# Editing a nanobody against the RNA-binding domain of rice Dicer homolog 4

The starting design was a 125-residue nanobody (VHH) that set its CDR2 and CDR3 loops against the β-strands of its target, the double-stranded RNA-binding (DRBM) domain of endoribonuclease Dicer homolog 4 from Oryza sativa subsp. japonica. All structures and binding effects described here were computed, not measured.

Target sequence: NPMRELRELCQCHGFELGLPKPMKADGEYHVKVEVNIKSKIIICTAANRNSKAARKFAAQETLSKLKN

Starting nanobody: QVQLVESGGGLVQAGGSLRLSCAASGFTSSRGAMAWFRRAPGKEREFVAAILWSDGDTYYADSVKGRFTISRDHAKNTVSLQMNSLRPEDTAVYYCAATGPLIYTVNVRSGYDYWGQGTRVTVSA

Structure prediction before any mutation:
């Protein structure tokens, strides 16, 4: 579960994780994931007709950025 | 191809106001972010403000909070920076910048793929 993994990674490292309420636009759910690492803010977005899929994709992209 | 063109720079006395504008072309997505950076003589570019294109959330450098306001106009594909209570230390070339569709780091230079040529702001004492 990418969202659970993301939460665990952020908790382990002390990163601030923001998961604002998704917006619906143009027939899709737009999900934003914010991670604050000291003075840097990483933001990843994804959109999908299915809200769970949008969350999964955004979490997967965020995990990819954090592991690099 | 994304192109960014800044306007609105000039000379203004301390305490005054100035509004910068950035026209963007080549954008086809409501994703990403646009930002203003500035470079004072002899210094590196520093972050000023950013706005997310999709939801309008804003981010500011501590040195400009409460004085500068970044805003967007989806219809005109523009981003603006309202600069109030200007100080001599705000003197710089101001650059408009944009990310690609995904945003990696909002408040650092390396997070932005596209840059304008800059507009000069001079604040006299």
């Amino acid at each position: 579960n990418p969202m659970r993994e993301l939460r665990e990674l952020c908790q382990c490292h002390g990163f601030e994780l923001g998961l604002p309420k998704p917006m619906k636009a143009d027939g899709e759910y737009h999900v934003k994931v914010e991670v604050n690492i000291k003075s840097k803010i990483i933001i990843c977005t994804a959109a999908n007709r299915n809200s769970k899929a949008a969350r999964k994709f955004a979490a997967q992209e965020t995990l990819s950025k954090l592991k690099n | 191809q994304v192109q960014l063109v800044e306007s609105g720079g000039g000379l203004v006395q301390a305490g005054g106001s100035l509004r910068l504008s950035c026209a963007a072309s080549g954008f086809t997505s409501s994703r990403g972010a646009m930002a203003w950076f500035r470079r004072a003589p002899g210094k590196e570019r520093e972050f000023v403000a950013a706005i997310l294109w999709s939801d309008g959330d804003t981010y500011y450098a501590d040195s400009v909070k409460g004085r500068f306001t970044i805003s967007r106009d989806h219809a005109k594909n523009t981003v603006s920076l309202q600069m109030n209570s200007l100080r001599p230390e705000d003197t710089a070339v101001y650059y408009c910048a944009a990310t690609g569709p995904l945003i990696y780091t909002v408040n650092v230079r390396s997070g932005y793929d596209y840059w304008g040529q800059g507009t000069r702001v001079t604040v006299s004492a």

Numbering runs sequentially along each chain, not by an antibody scheme. Residues belong to the nanobody unless marked as the target's.

In CDR2, Leu52 rested against target Lys32, while Asp55 and Asp57 formed salt bridges to it. Asp55 also touched target Met23, and Asp57 lay near the like charge of target Glu34. Tyr59 hydrogen-bonded to that glutamate and leaned on target Ile41.

In CDR3, Val106 paired its backbone with target Ile41 and nestled against target Ile41 and Ile43. Asn107 hydrogen-bonded to the backbone of target Ser39, while Thr105 and Val108 lay against target Lys40. This design was the first running best.

## Candidate 1: Pro101→Ser/Val106→Glu

The CDR3 edits Pro101→Ser/Val106→Glu were predicted to weaken binding and were dropped. Pro101 had only grazed target Thr45, whereas Val106 had packed against target Ile41 and Ile43. The candidate could not be placed reliably, leaving its new contacts unknown. A carboxylate probably suits those isoleucines poorly, though losing proline could also have loosened the loop.

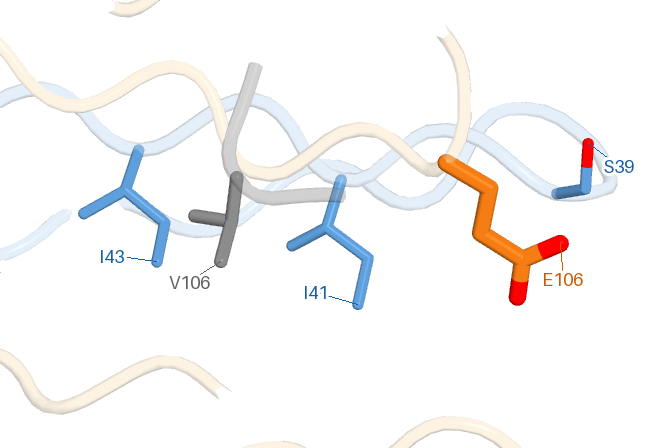
Val106→Glu laid onto the earlier pose, with the old side chain gray, the new one orange, and target Ser39, Ile41 and Ile43 blue. Each close-up shows one of several predicted models, with close polar atoms joined by dashes; the description keeps to bonds found in a majority of the models.

## Candidate 2: Thr105→Ile/Asn107→Asp

With Thr105→Ile/Asn107→Asp, the modelled interface deteriorated, so the starting design stayed. Thr105 had touched target Lys40, and Asn107 had bonded to the backbone of target Ser39. No dependable pose emerged. Asparagine can donate a hydrogen bond to a backbone carbonyl and charged aspartate cannot, which may explain the loss.

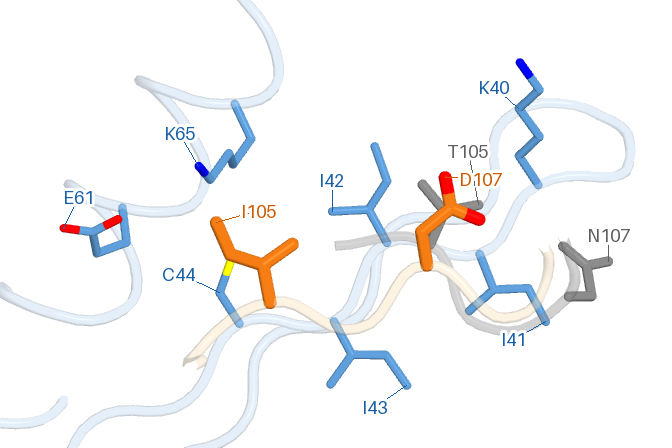
Thr105→Ile/Asn107→Asp overlaid on the earlier pose, with target Lys40, Ile41 and Ile42.

## Candidate 3: Arg31→Ser/Leu102→Phe

Arg31→Ser/Leu102→Phe left predicted binding about the same and was not carried forward. In CDR1, Arg31 had brushed target Thr45 and Ala47, and serine brushed only the threonine. Phe102 made a backbone-to-backbone hydrogen bond with target Thr45, which leucine had scarcely reached, and Asn107 gained packing against target Ile41. These contacts do not explain why no benefit followed.

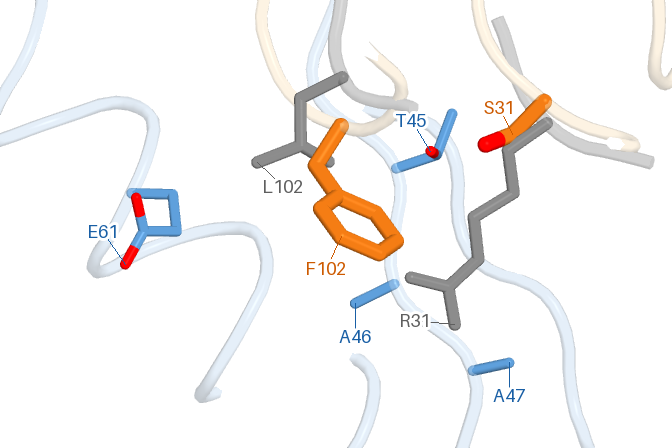
Arg31→Ser/Leu102→Phe beside target Thr45, Ala46, Ala47 and Glu61.

## Candidate 4: Thr105→Phe/Asn107→Asp

The predicted effect of Thr105→Phe/Asn107→Asp was negative, and neither edit was kept. The original contacts with target Lys40 and Ser39 could not be followed in the uncertain pose. As in candidate 2, aspartate came with a larger hydrophobic residue at 105, so either added bulk or the missing amide could have been responsible.

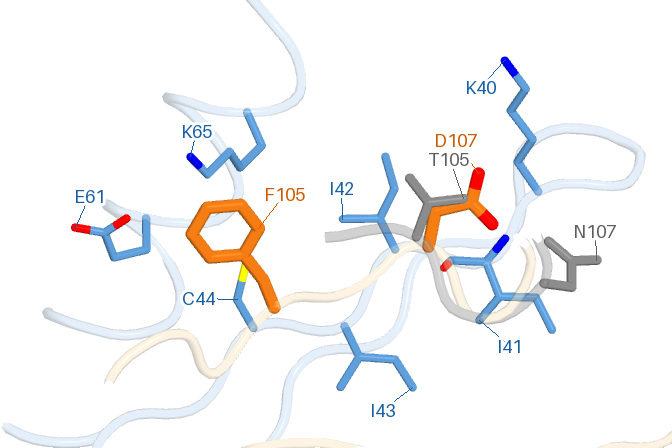
Thr105→Phe/Asn107→Asp overlaid on the earlier pose, with target Lys40, Ile41 and Lys65.

## Candidate 5: Arg31→Lys/Tyr104→Glu

The candidate carrying Arg31→Lys/Tyr104→Glu was predicted to bind more weakly and was set aside. Arg31 had been peripheral, and Tyr104 had lightly touched target Ile41, Ile42 and Ile43. The new placement was unreliable. Lysine preserved the charge at 31, while glutamate introduced one beside a hydrophobic stretch, plausibly an unfavorable setting.

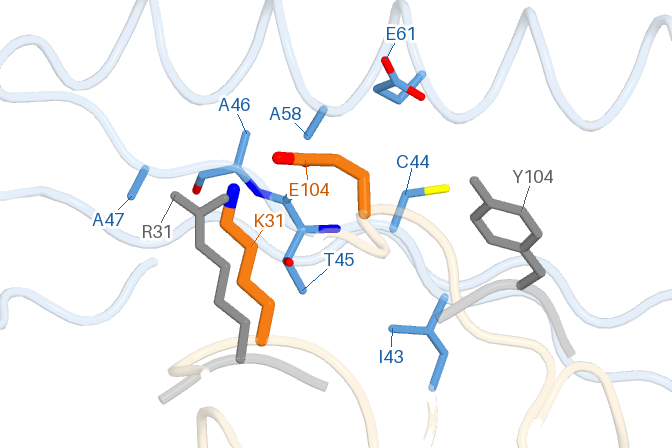
Arg31→Lys/Tyr104→Glu overlaid on the earlier pose, with target Ile43, Thr45 and Ala47.

## Candidate 6: Arg31→Lys/Asp55→Gly

Arg31→Lys/Asp55→Gly was predicted to diminish binding, leaving the running best unchanged. No trustworthy pose was found, but glycine has no side chain to reproduce Asp55's salt bridge to target Lys32 or its packing against target Met23. That is a likely cost, although Lys31, shared with candidate 5, may also have contributed.

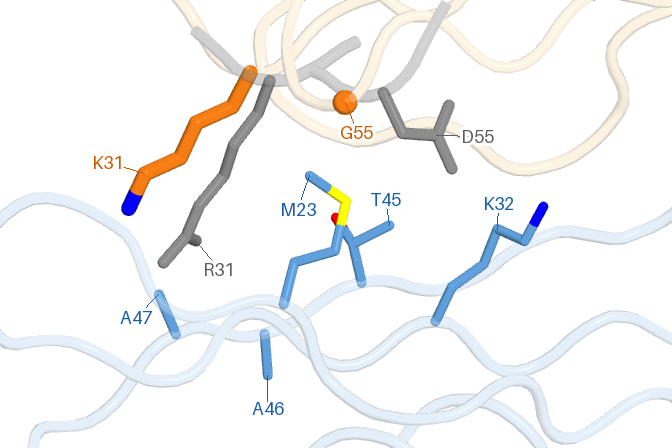
Arg31→Lys/Asp55→Gly with target Met23, Lys32, Thr45 and Ala47.

## Candidate 7: Asp55→Val/Asp57→Asn

The modelled interface deteriorated under Asp55→Val/Asp57→Asn, and the pair was discarded. Both aspartates had formed salt bridges with target Lys32, and both replacements were neutral. Their contacts were unresolved, but losing that attraction presumably outweighed any relief of the repulsion between Asp57 and target Glu34.

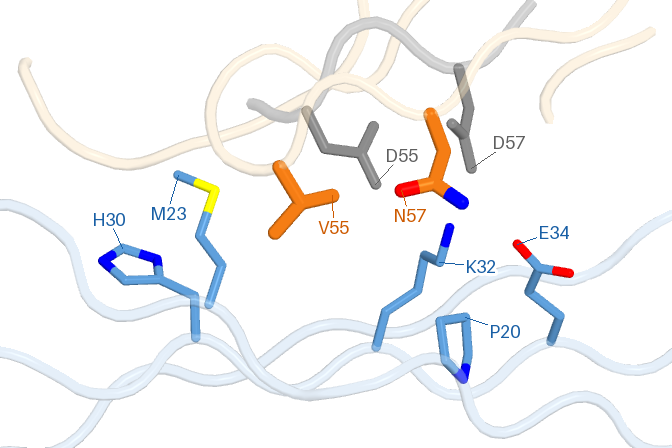
Asp55→Val/Asp57→Asn near target Met23, Lys32 and Glu34.

## Candidate 8: Leu52→Phe/Tyr59→Ala

Leu52→Phe/Tyr59→Ala had a negative predicted effect and was not retained. The candidate had no well-defined pose. Alanine lacks the hydroxyl and ring with which Tyr59 had engaged target Glu34 and Ile41. Phenylalanine may also have been too bulky for leucine's place against target Lys32.

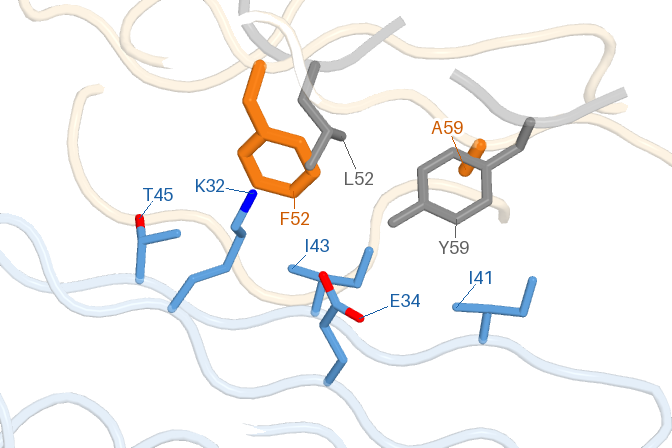
Leu52→Phe/Tyr59→Ala with target Lys32, Glu34, Ile41 and Ile43.

## Candidate 9: Ile103→Met/Tyr104→Leu

Ile103→Met/Tyr104→Leu was predicted to weaken binding, so the starting design remained the running best. The original residues had only skimmed the target strand from Ile41 to Cys44, and their replacements could not be located with confidence. Such light contacts leave the result unexplained, though β-branched isoleucine may help hold the loop extended.

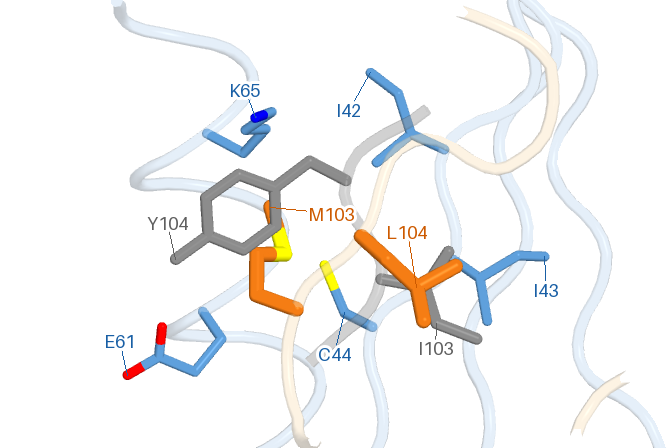
Ile103→Met/Tyr104→Leu beside target Ile42, Ile43 and Cys44.

## Candidate 10: Leu102→Asn/Arg109→Pro

Leu102→Asn/Arg109→Pro was predicted to strengthen binding, and this candidate became the running best. Where leucine had merely grazed target Thr45, Asn102 paired backbones with it and added hydrogen bonds to the same residue's backbone and to target Glu61 on the helix. Elsewhere, Tyr59 gained packing against target Glu34, and Asp57 no longer sat close to that like charge.

A small amide seems well suited to this polar spot between strand and helix. Neither Arg109 nor Pro109 made steady contact with the target, but proline could have shaped the loop, so the gain belongs to the pair.

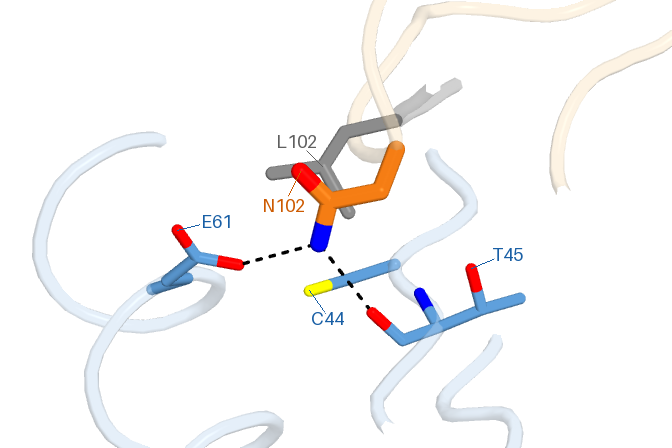
Leu102→Asn with target Cys44, Thr45 and Glu61.

## Candidate 11: Asn102→Leu/Asn107→Asp

Against the new running best, Asn102→Leu/Asn107→Asp was predicted to diminish binding greatly and was rejected. Asn102 had bonded to target Thr45 and Glu61. Asn107 by then bonded to the backbones of target Ser39 and Ile41 and lay against target Lys40 and Ile41. The candidate lacked a reliable pose, perhaps because it lost side-chain donors at both ends of this segment.

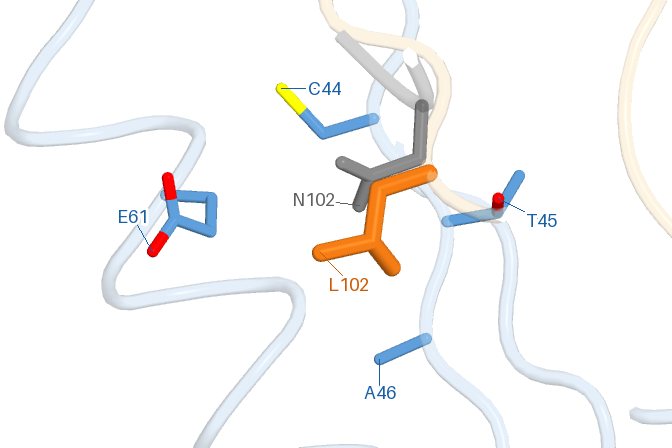
Asn102→Leu beside target Cys44, Thr45, Ala46 and Glu61.

## Candidate 12: Tyr59→Phe/Asn107→Leu

With Tyr59→Phe/Asn107→Leu, the nanobody was predicted to bind far more weakly, and the running best stood. Its placement was uncertain. Phenylalanine kept the ring but lacked the hydroxyl for bonding to target Glu34, while leucine offered no amide for the backbones of target Ser39 and Ile41. Similar shape was apparently not enough.

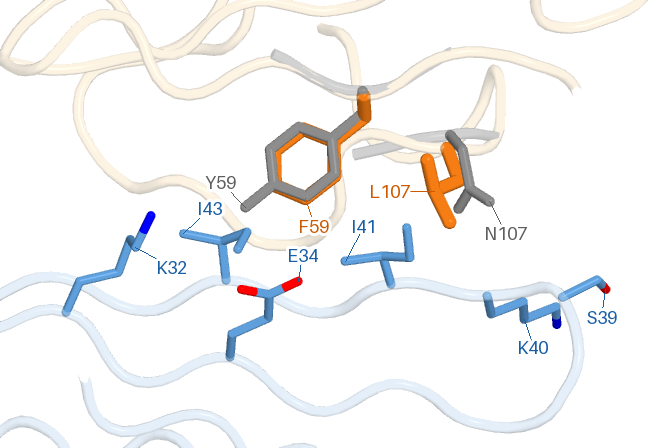
Tyr59→Phe/Asn107→Leu overlaid on the earlier pose, with target Glu34, Ser39 and Ile41.

## Candidate 13: Tyr59→Phe/Asn107→Thr

The predicted effect of Tyr59→Phe/Asn107→Thr was strongly negative, and both edits were dropped. No new contacts could be assigned. Threonine is polar but shorter than asparagine and may not have reached the target backbone. Because Phe59 also appeared in candidate 12, losing the bond to target Glu34 could equally underlie both results.

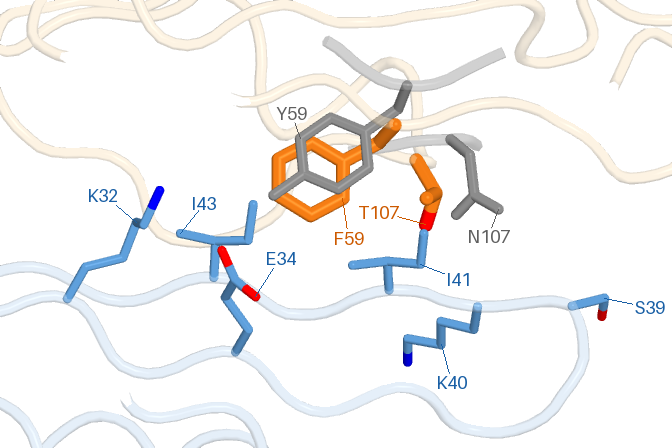
Tyr59→Phe/Asn107→Thr near target Glu34, Ser39, Lys40 and Ile41.

## Candidate 14: Leu52→Tyr/Tyr104→Trp

After Leu52→Tyr/Tyr104→Trp, the modelled interface deteriorated sharply, so neither edit was adopted. In the running best, Leu52 touched target Lys32, and Tyr104 both paired backbones with target Ile43 and packed against it. Larger rings may have crowded these sites, although there was no dependable pose to confirm it.

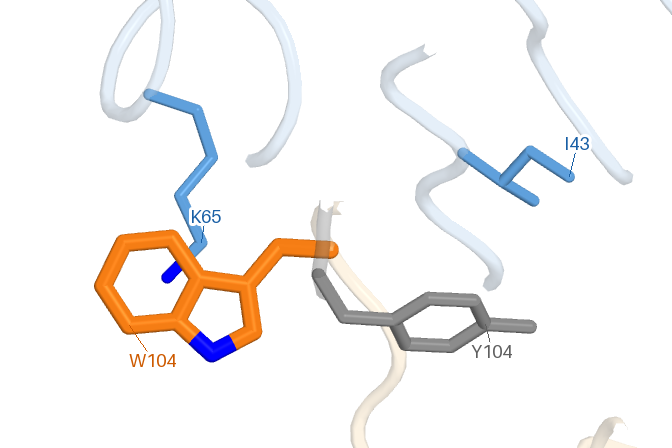
Tyr104→Trp with target Ile43 and Lys65.

## Candidate 15: Leu52→Tyr/Asp55→Glu

Leu52→Tyr/Asp55→Glu was predicted to weaken binding severely and was discarded. Both original residues had engaged target Lys32, and the new arrangement was unresolved. Glutamate preserved the charge, which suggests a problem of fit, whether from the longer acid or from an aromatic ring at 52, as in candidates 8 and 14.

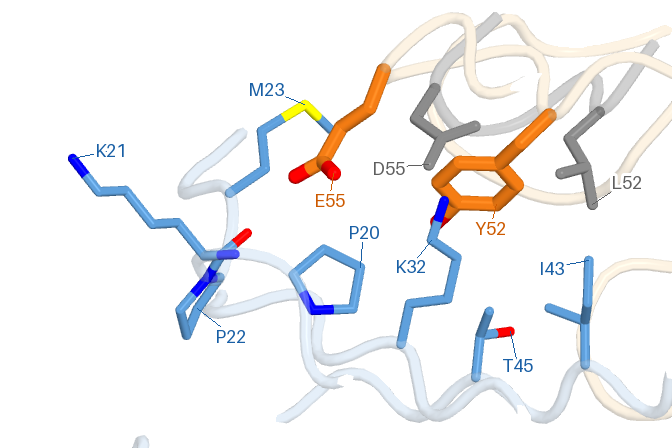
Leu52→Tyr/Asp55→Glu near target Met23, Lys32 and Ile43.

## Candidate 16: Asp55→Ser/Asn107→Asp

The candidate with Asp55→Ser/Asn107→Asp was predicted to bind much more weakly, and candidate 10 remained the running best. No secure placement emerged. Serine could not supply the salt bridge to target Lys32, and aspartate lacked a side-chain donor for the backbone around target Ser39, so both loops may have lost their hold.

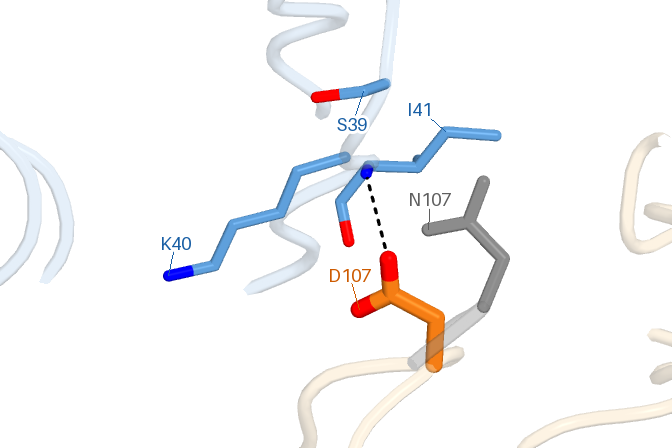
Asn107→Asp beside target Ser39, Lys40 and Ile41.

## Candidate 17: Gly100→Leu/Val108→Gly

Gly100→Leu/Val108→Gly was predicted to boost binding greatly, and both edits joined the running best. Position 100 had no persistent target contact before or after, and Gly108 gave up valine's packing against target Lys40. These contacts do not explain the gain. One possibility is that restricting the backbone at 100 and freeing it at 108 helped CDR3 lie along the target strand.

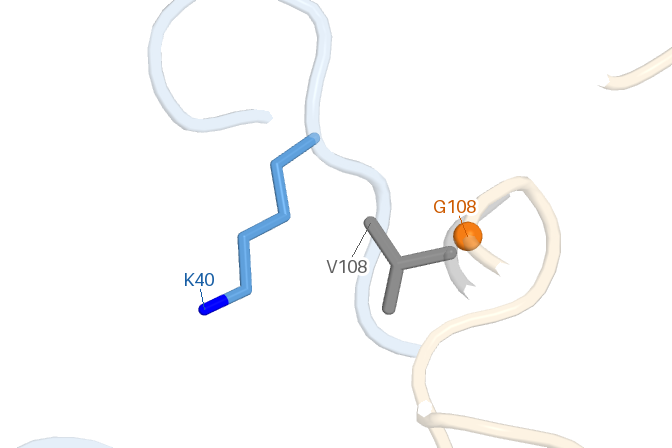
Val108→Gly with target Lys40.

## Candidate 18: Asn102→Phe/Val106→Glu

Asn102→Phe/Val106→Glu had a large negative predicted effect and was not kept. The pose was too uncertain to interpret. Phenylalanine had allowed backbone pairing with target Thr45 in candidate 3, but it cannot reproduce asparagine's side-chain bond to target Glu61. Glu106, as in candidate 1, was probably a poor match for target Ile41 and Ile43.

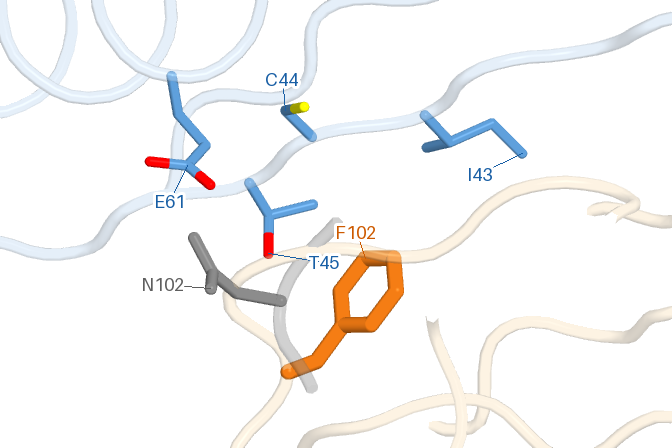
Asn102→Phe near target Ile43, Cys44, Thr45 and Glu61.

## The final design

Candidate 17 was the overall best, carrying Gly100→Leu/Leu102→Asn/Val108→Gly/Arg109→Pro. It was predicted to bind far more tightly than the start, with moderate confidence in the modelled interface.

Final nanobody: QVQLVESGGGLVQAGGSLRLSCAASGFTSSRGAMAWFRRAPGKEREFVAAILWSDGDTYYADSVKGRFTISRDHAKNTVSLQMNSLRPEDTAVYYCAATLPNIYTVNGPSGYDYWGQGTRVTVSA

Asn102, Tyr104 and Val106 paired their backbones with target Thr45, Ile43 and Ile41, respectively, like an added antiparallel β-strand. Ile103 packed against target Cys44, Glu61 and Lys65. In CDR2, Leu52 also reached target Ile43, and Tyr59 hydrogen-bonded to target Lys32 as well as Glu34.

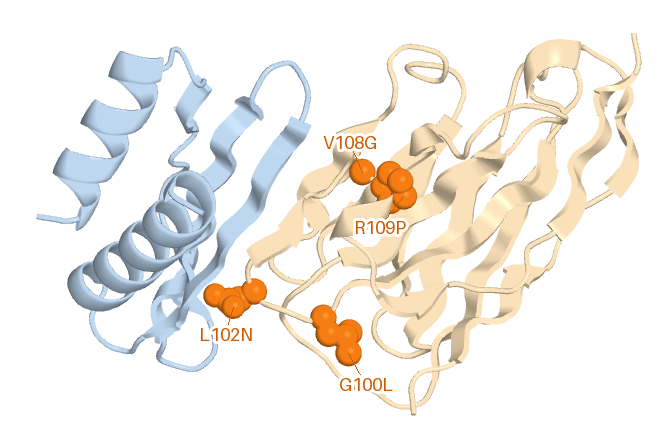
The whole final complex, with the target pale blue, the nanobody pale orange and side chains that differ from the start as orange spheres.

## What this target wants from a binder

The predictions favor a CDR3 that runs along the target strand from Ile41 to Thr45. They point to amides at 102 and 107 for target Glu61 and the target backbone, with Ile103, Tyr104 and Val106 supplying nonpolar packing between them. Leu100, Gly108 and Pro109 flanked this segment in the favored design, possibly setting its shape.

In CDR2, the predictions favor short acids at 55 and 57 and an aliphatic residue at 52 around target Lys32, plus a hydroxyl-bearing ring at 59 for target Glu34 and Ile41.

They disfavor acids at 104, 106 and 107, aromatic rings at 52, larger hydrophobic residues at 105, and removal of the polar groups at 55, 57, 59, 102 and 107. Because every candidate changed two residues, each single-position preference remains an inference.